The target is a glyoxalase from Planctobacterium marinum.

Target sequence: MATGPGRMTPMLNVRDIFKSLDFYQQALGFELVSPMEELIHFRWGIIAADGTEFMLSESECAPKLESHIDPLSDNSWSVNFYFYPANIEQLHETLVANQFQPTELKMTDYGMQEFSIQDPDGHLLSFGAESNA

Starting binder sequence: GVESRLRGDIILMNVYVSSGRKIKVQQIAAQGDSFLFSVFKYVSEEELEEVMRAIAEVLREFRPEYRRMRVYVHAVLEDGREVVREFEVVNN

Computed backbone of the complex, before any changes:
């Protein structure tokens, strides 16, 4: 009989849940999967994409997290949500075109491509993929 | 007037209201025949009414498959009050 903690879903504290919902939908294709009326009335919801879920909870006291110029090279962040997109070059190009201000898509010494974005509250989202070039 | 397009299943709009302003409006959630839009500028009550009419027109155009749609519109009024307007859109 398994006795582990079960499945985990991060809960993001956000200043404006409508702005957060828009960001995650437009940038990363997340969809609201909890009842729309609960988001509206309780300012709480679950968003999902590609098997990843986040809970969003609105708070007047949600902190604005610091901007990071090169988050994978400095250790100033406490949490980094790391994604493995199927087509990192296309994702990066789309994010640039839609003005989400991603960091430069960089090739690492061991053949990985990586970049990051921050959500409206400064939550750090990073993306990595093996490069064929 | 209204500029509108689809990005996948997401409706994106610019509403040109009678005051001369361009109001950015985006669908931020959809679940069946229920839709949530957000208005990305502080607006007057009159401007919000114009936006709501524009949303209804765009939904009739882009979602003809639903006879009735429930719509929520989130906005911040010029005095800073945050509001959510609820209304129904009917297709003939």

All structures and binding outcomes here are computed predictions, and none has been measured.

What does the swap Q31Y do to the starting design, which serves as the first reference? The binder's Gln31, on strand 3, hydrogen-bonds to the backbone of target Leu32, Ser34 and Met36 and rests against Met36.

Result: The variant is favored by the calculation and becomes the reference, so Tyr31 is carried forward. The ring lies along target Leu32, Val33, Ser34, Pro35 and Met36. Elsewhere, the hydrogen bonds from binder Gln26 to target Asp22 and from binder Tyr72 to target Glu37 disappear, and binder Glu82 comes near the like-charged target Asp16. Broad coverage of a largely nonpolar stretch probably outweighs these costs.

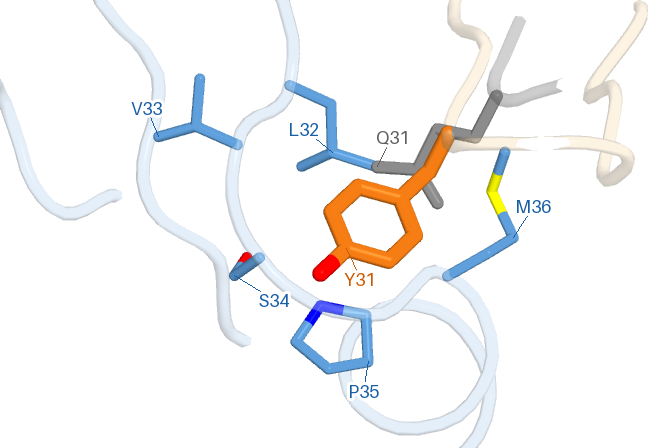
Q31Y is shown with the old side chain in gray, the new one in orange, and target Leu32, Val33, Ser34, Pro35 and Met36 in blue. Dashes in these pictures mark polar contacts in a single prediction; the text follows the consensus of the predictions, so the two can differ.

How does I10F + Y31V compare with the reference? Binder Ile10, on strand 2, leans on target Gln25, while binder Tyr31 covers the target from Leu32 to Met36.

Result: The pair is predicted to diminish binding. Phe10 still meets Gln25, but Val31 reaches only Leu32. Binder Gln27 loses its backbone hydrogen bond to target Gln25, although binder Phe40 gains contact with target Phe18 and Lys19. Valine may be too short to cover the loop, but either swap could contribute.

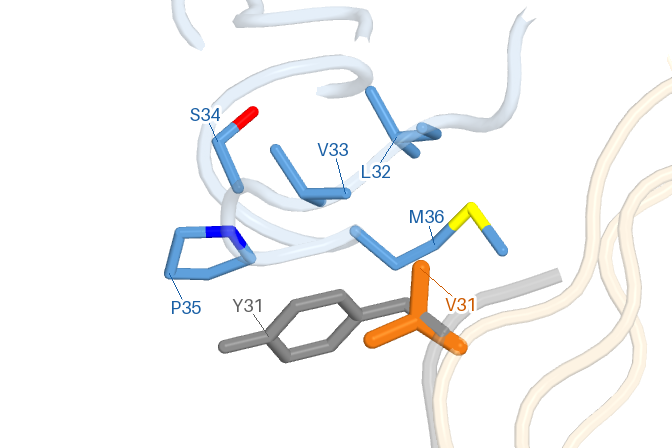
Y31V is shown beside target Leu32, Val33, Ser34, Pro35 and Met36.

What follows from Y31Q + H74L? The binder's Tyr31 spans target Leu32 to Met36, and its His74, on strand 5, sits against target Phe18.

Result: The calculation strongly disfavors the variant and cannot place it reliably on the target. Gln31 merely restores the starting residue, which had a defined interface, so the loss of a dependable placement suggests that leucine is a poor substitute for the His74 ring.

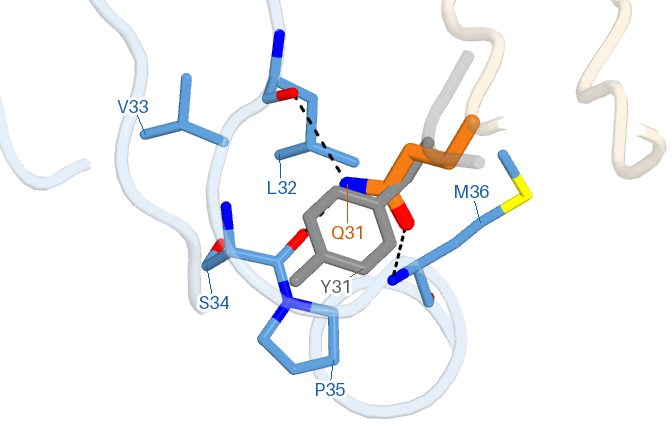
Y31Q appears with target Leu32, Val33, Ser34, Pro35 and Met36.

How does F35Y + L36I fare? On binder strand 4, Phe35 only grazes target Met36, while Leu36 nestles against target Phe18 and Met36.

Result: Predicted binding is greatly diminished. The binder sits differently, and neither new residue keeps a steady contact with the target. Both swaps look mild, but isoleucine branches closer to the backbone than leucine and tyrosine adds a hydroxyl, and either might upset a close fit.

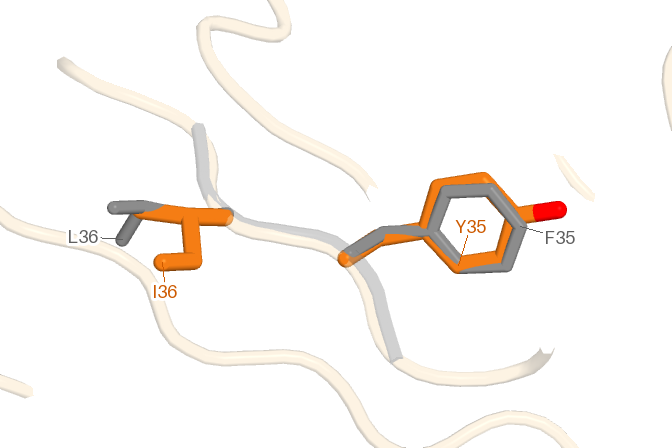
L36I and F35Y are shown with the old binder superimposed on the new placement.

What is the effect of S38N? Binder Ser38, on strand 4, makes only faint contact with target Phe18.

Result: Predicted binding is essentially unchanged, and the reference keeps serine. Asn38 brushes Phe18 just as lightly. Binder Gln26 gains a hydrogen bond to target Gln26, and binder Glu82 is no longer near target Asp16. The position seems to accept either small polar side chain.

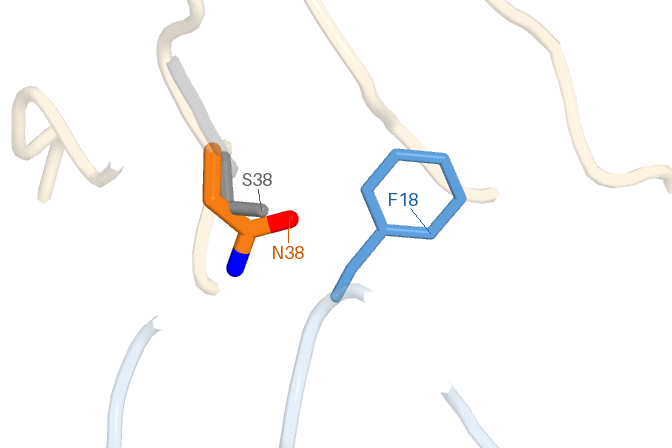
S38N is shown next to target Phe18.

What happens with Q26D + Y31N? On binder strand 3, Gln26 lightly touches target Asp22 and Gln26, and Tyr31 lies over target Leu32 to Met36.

Result: This variant is heavily disfavored by the calculation, with no trustworthy bound arrangement from which to read contacts. Aspartate could repel target Asp22, and asparagine lacks the broad face of tyrosine, but the two effects cannot be separated.

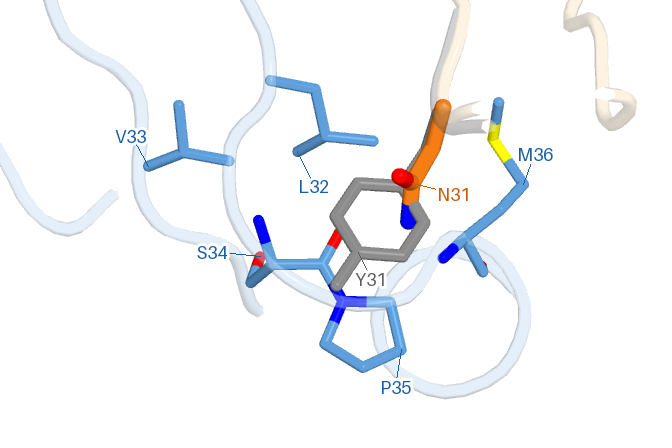
Y31N is overlaid on the earlier design's placement, with target Leu32, Val33, Ser34, Pro35 and Met36.

Does Q27N alter the prediction? Binder Gln27, on strand 3, forms a backbone hydrogen bond with target Gln25.

Result: The swap is predicted to diminish binding. Asn27 scarcely reaches Gln25, and the neighboring binder Ile28 now makes a backbone hydrogen bond to that residue. The strand may have shifted a little, but the contacts do not clearly explain the decline.

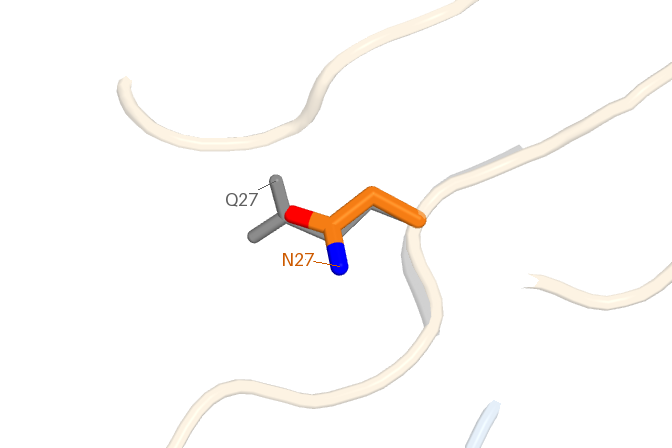
The Q27N swap is shown in close-up.

Where does S38R + Y72L stand against the reference? The binder's Ser38 skims target Phe18, and its Tyr72, on strand 5, presses on Met36 and Ile40 in a target helix.

Result: The calculation disfavors it by a wide margin. The binder adopts another placement, where Arg38 just reaches target Asn13 and Leu72 has no lasting partner. A long, charged side chain may fit poorly near Phe18, and losing the ring at position 72 may add to the cost.

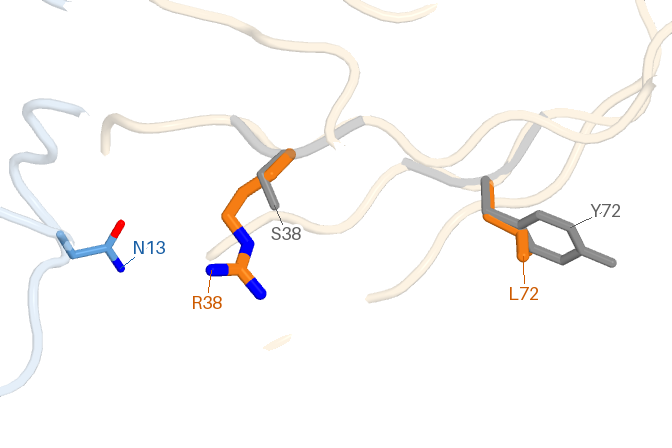
Y72L and S38R are shown with target Asn13, the old binder superimposed on the new placement.

What does the calculation make of Q26R + Y72K? Binder Gln26 is in marginal contact with target Asp22 and Gln26, while binder Tyr72 covers target Met36 and Ile40.

Result: The variant is strongly disfavored, and its position on the target is uncertain. Arginine could in principle pair with Asp22, but lysine would bring a charge to a nonpolar patch. That mismatch is a plausible cause, though neither swap is tested alone.

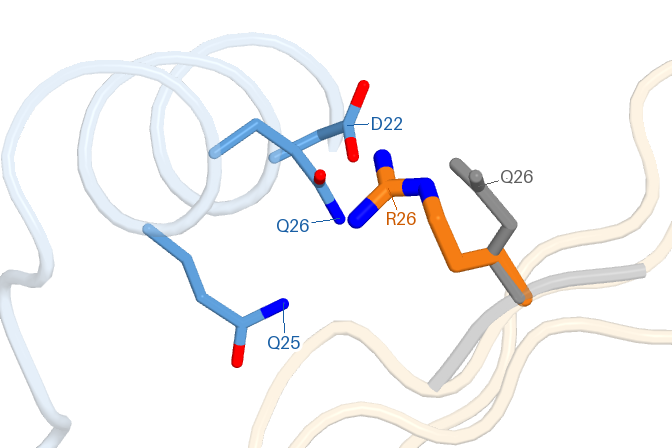
Q26R is overlaid on the earlier design's placement, with target Asp22, Gln25 and Gln26.

How does the design respond to Y31F + F40Y? Binder Tyr31 runs along target Leu32 to Met36, and Phe40, in a binder loop, grazes target Asp22.

Result: A large drop in binding is predicted. The binder relocates, leaving Phe31 without a stable contact, while Tyr40 rests on target Ser59 and forms a backbone-to-backbone hydrogen bond with target Glu60. One hydroxyl is removed and another added, and the contacts do not reveal why so small a change has so large an effect.

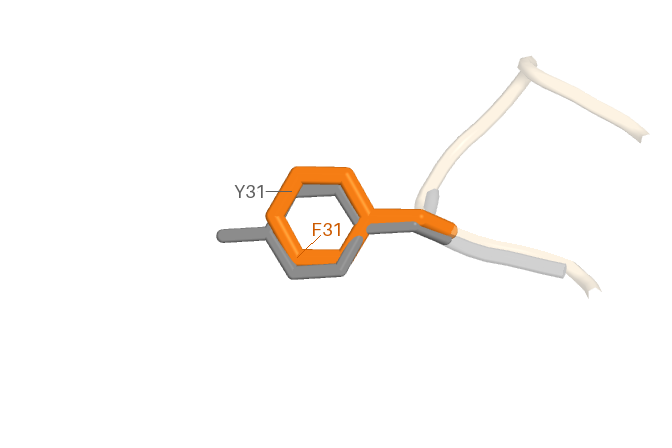
Y31F is shown with the old binder superimposed on the new placement.

What comes of L36E + Y72F? The binder's Leu36 contacts target Phe18 and Met36, and its Tyr72 contacts target Met36 and Ile40.

Result: The pair is disfavored by the calculation. The binder docks differently, with neither new side chain consistently engaged. Burying glutamate against nonpolar residues would probably be costly, although the missing hydroxyl at position 72 may also matter.

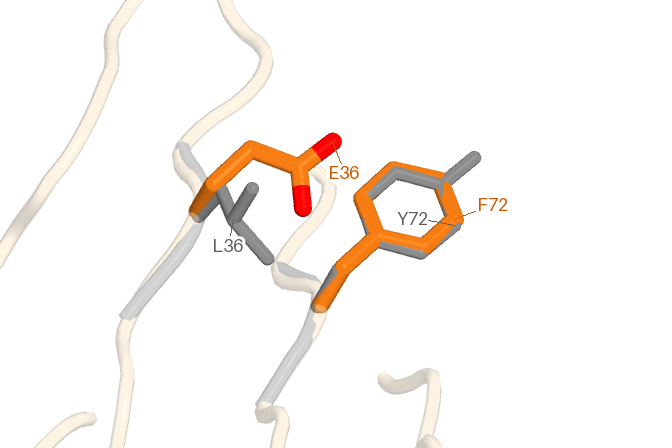
L36E and Y72F are shown with the old binder aligned to the new placement.

How does S34V + Y72F turn out? Binder Ser34, on strand 4, lies against target Met36, which binder Tyr72 also touches along with target Ile40.

Result: The variant is predicted to diminish binding sharply. The binder takes up a different position, and neither Val34 nor Phe72 holds on to the target. Valine might crowd Met36. Both variants containing Y72F change placement, which hints at a role for the hydroxyl, but each includes a second swap.

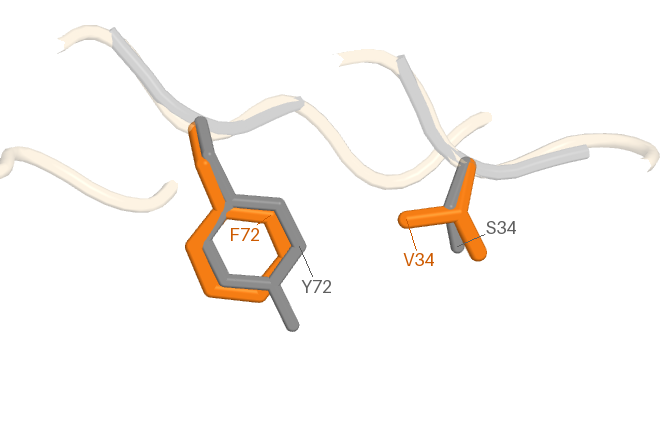
Y72F and S34V are shown with the old binder aligned to the new placement.

What does L36P do? Binder Leu36 reaches from strand 4 to target Phe18 and Met36.

Result: The swap is strongly disfavored by the calculation. The binding arrangement changes, and Pro36 makes no persistent target contact. Proline lacks both the reach of leucine and the backbone NH used in strand pairing, so it probably harms the sheet as well as the interface.

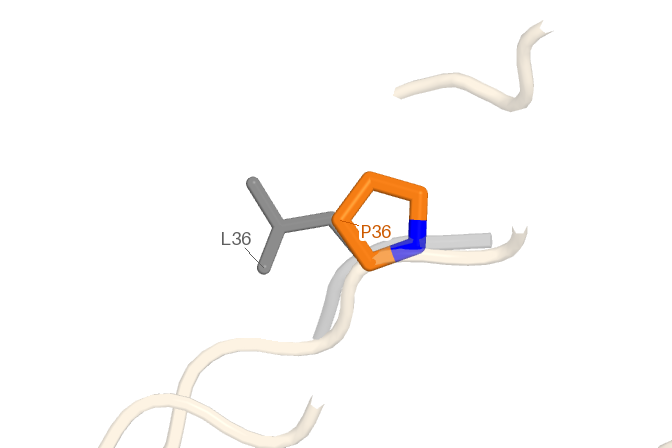
L36P is shown with the old binder superimposed on the new placement.

What is predicted for L12Y + F40Y? The binder's Leu12, on strand 2, just brushes target Gln26, and its loop residue Phe40 just brushes target Asp22.

Result: The pair is predicted to boost binding, and both swaps join Tyr31 in the new reference. Tyr12 lies against target Gln26 and hydrogen-bonds to it, while Tyr40 hydrogen-bonds to target Asp22. Binder Gln26 regains its bond to Asp22, and binder Arg7 loses its bond to target Gln26. The tyrosines probably suit this polar helix surface by turning glancing contacts into hydrogen bonds, though neither can be credited alone. Since F40Y is accommodated here, Y31F becomes the likelier cause of the earlier drop with Y31F + F40Y.

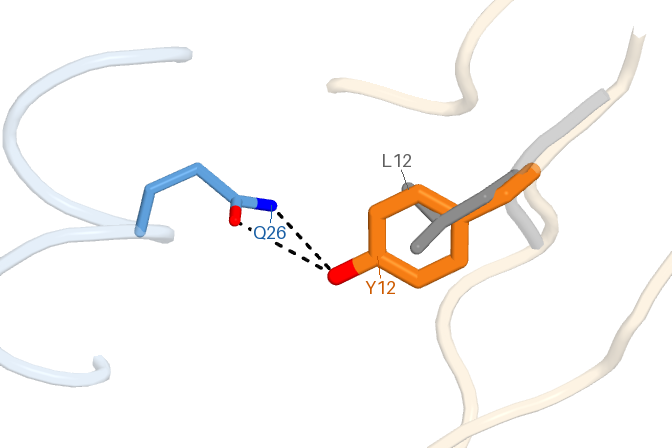
L12Y is shown beside target Gln26.

How does F35L + Y72L compare with this reference? Binder Phe35 is at the fringe of target Met36, and binder Tyr72 rests on target Met36 and Ile40.

Result: Modelled binding is greatly diminished, even though both leucines keep the partners of the residues they replace. The losses appear elsewhere: binder Gln26 no longer bonds to target Asp22, binder Tyr31 leaves target Met36, and binder Leu36 loses the contact with target Ile40 that it has in this reference. One or both aromatic rings may help hold the wider binding surface in shape.

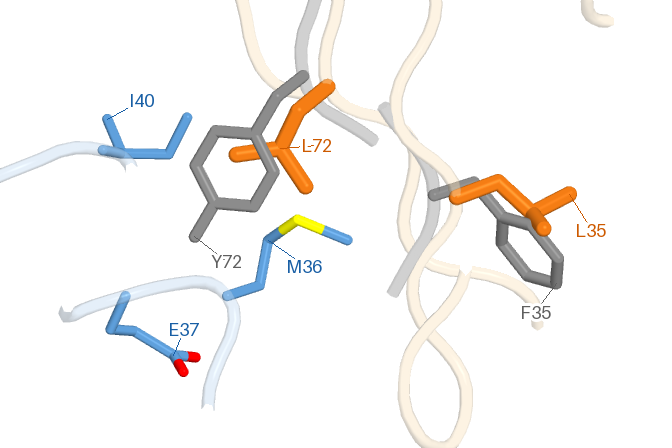
Y72L and F35L are shown with target Met36, Glu37 and Ile40.

What changes with L36F? In the reference, binder Leu36 sits among target Phe18, Met36 and Ile40.

Result: The calculation strongly disfavors the swap and finds no dependable way to seat the binder. Phenylalanine is also nonpolar, so its larger, rigid ring is the likely problem. Together with the isoleucine, glutamate and proline variants, this suggests that the site depends on the shape of leucine as well as its hydrophobicity.

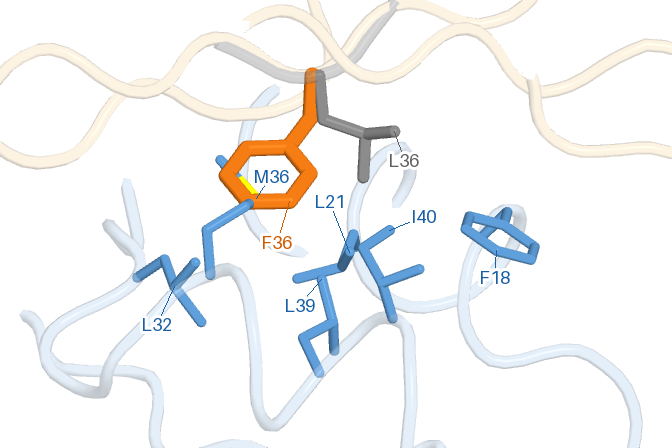
L36F is overlaid on the earlier design's placement, with target Phe18, Leu21, Leu32, Met36, Leu39 and Ile40.

The best design overall carries L12Y + Q31Y + F40Y. The calculation strongly favors it over the start and predicts its interface with confidence.

Final binder sequence: GVESRLRGDIIYMNVYVSSGRKIKVQQIAAYGDSFLFSVYKYVSEEELEEVMRAIAEVLREFRPEYRRMRVYVHAVLEDGREVVREFEVVNN

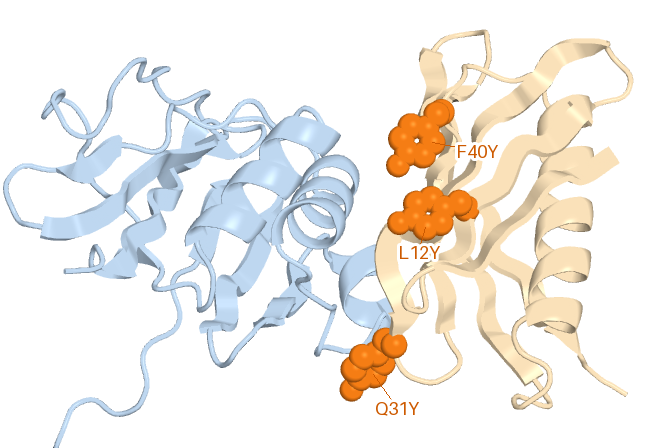
The whole final complex is shown with the target in pale blue, the binder in pale orange, and the side chains that differ from the start as orange spheres.

For this target, the predictions favor a binder sheet that fits closely over the nonpolar surface formed by target Phe18, Leu21, Leu32, Met36 and Ile40. On the binder, that means leucine at 36, tyrosine at 31 to cover the adjoining target loop, and probably the rings of Tyr72 and His74. Binder Ile28, Ala29 and Val84, which are never varied, and the small Ser34 complete this packing.

Around that patch, the predictions favor polar partners. Binder Tyr12 and Tyr40, introduced together, hydrogen-bond to target Gln26 and Asp22, respectively, and binder Gln26 also bonds to Asp22. Binder Ile10 and a backbone hydrogen bond from binder Gln27 engage target Gln25, while binder Glu82 forms a salt bridge with target Arg43.

The swaps most clearly to avoid in the binder are proline or phenylalanine at 36 and asparagine at 27. Paired swaps also argue, less directly, against smaller side chains at 31 or 72, removing the hydroxyl from either, and placing charges on the nonpolar patch.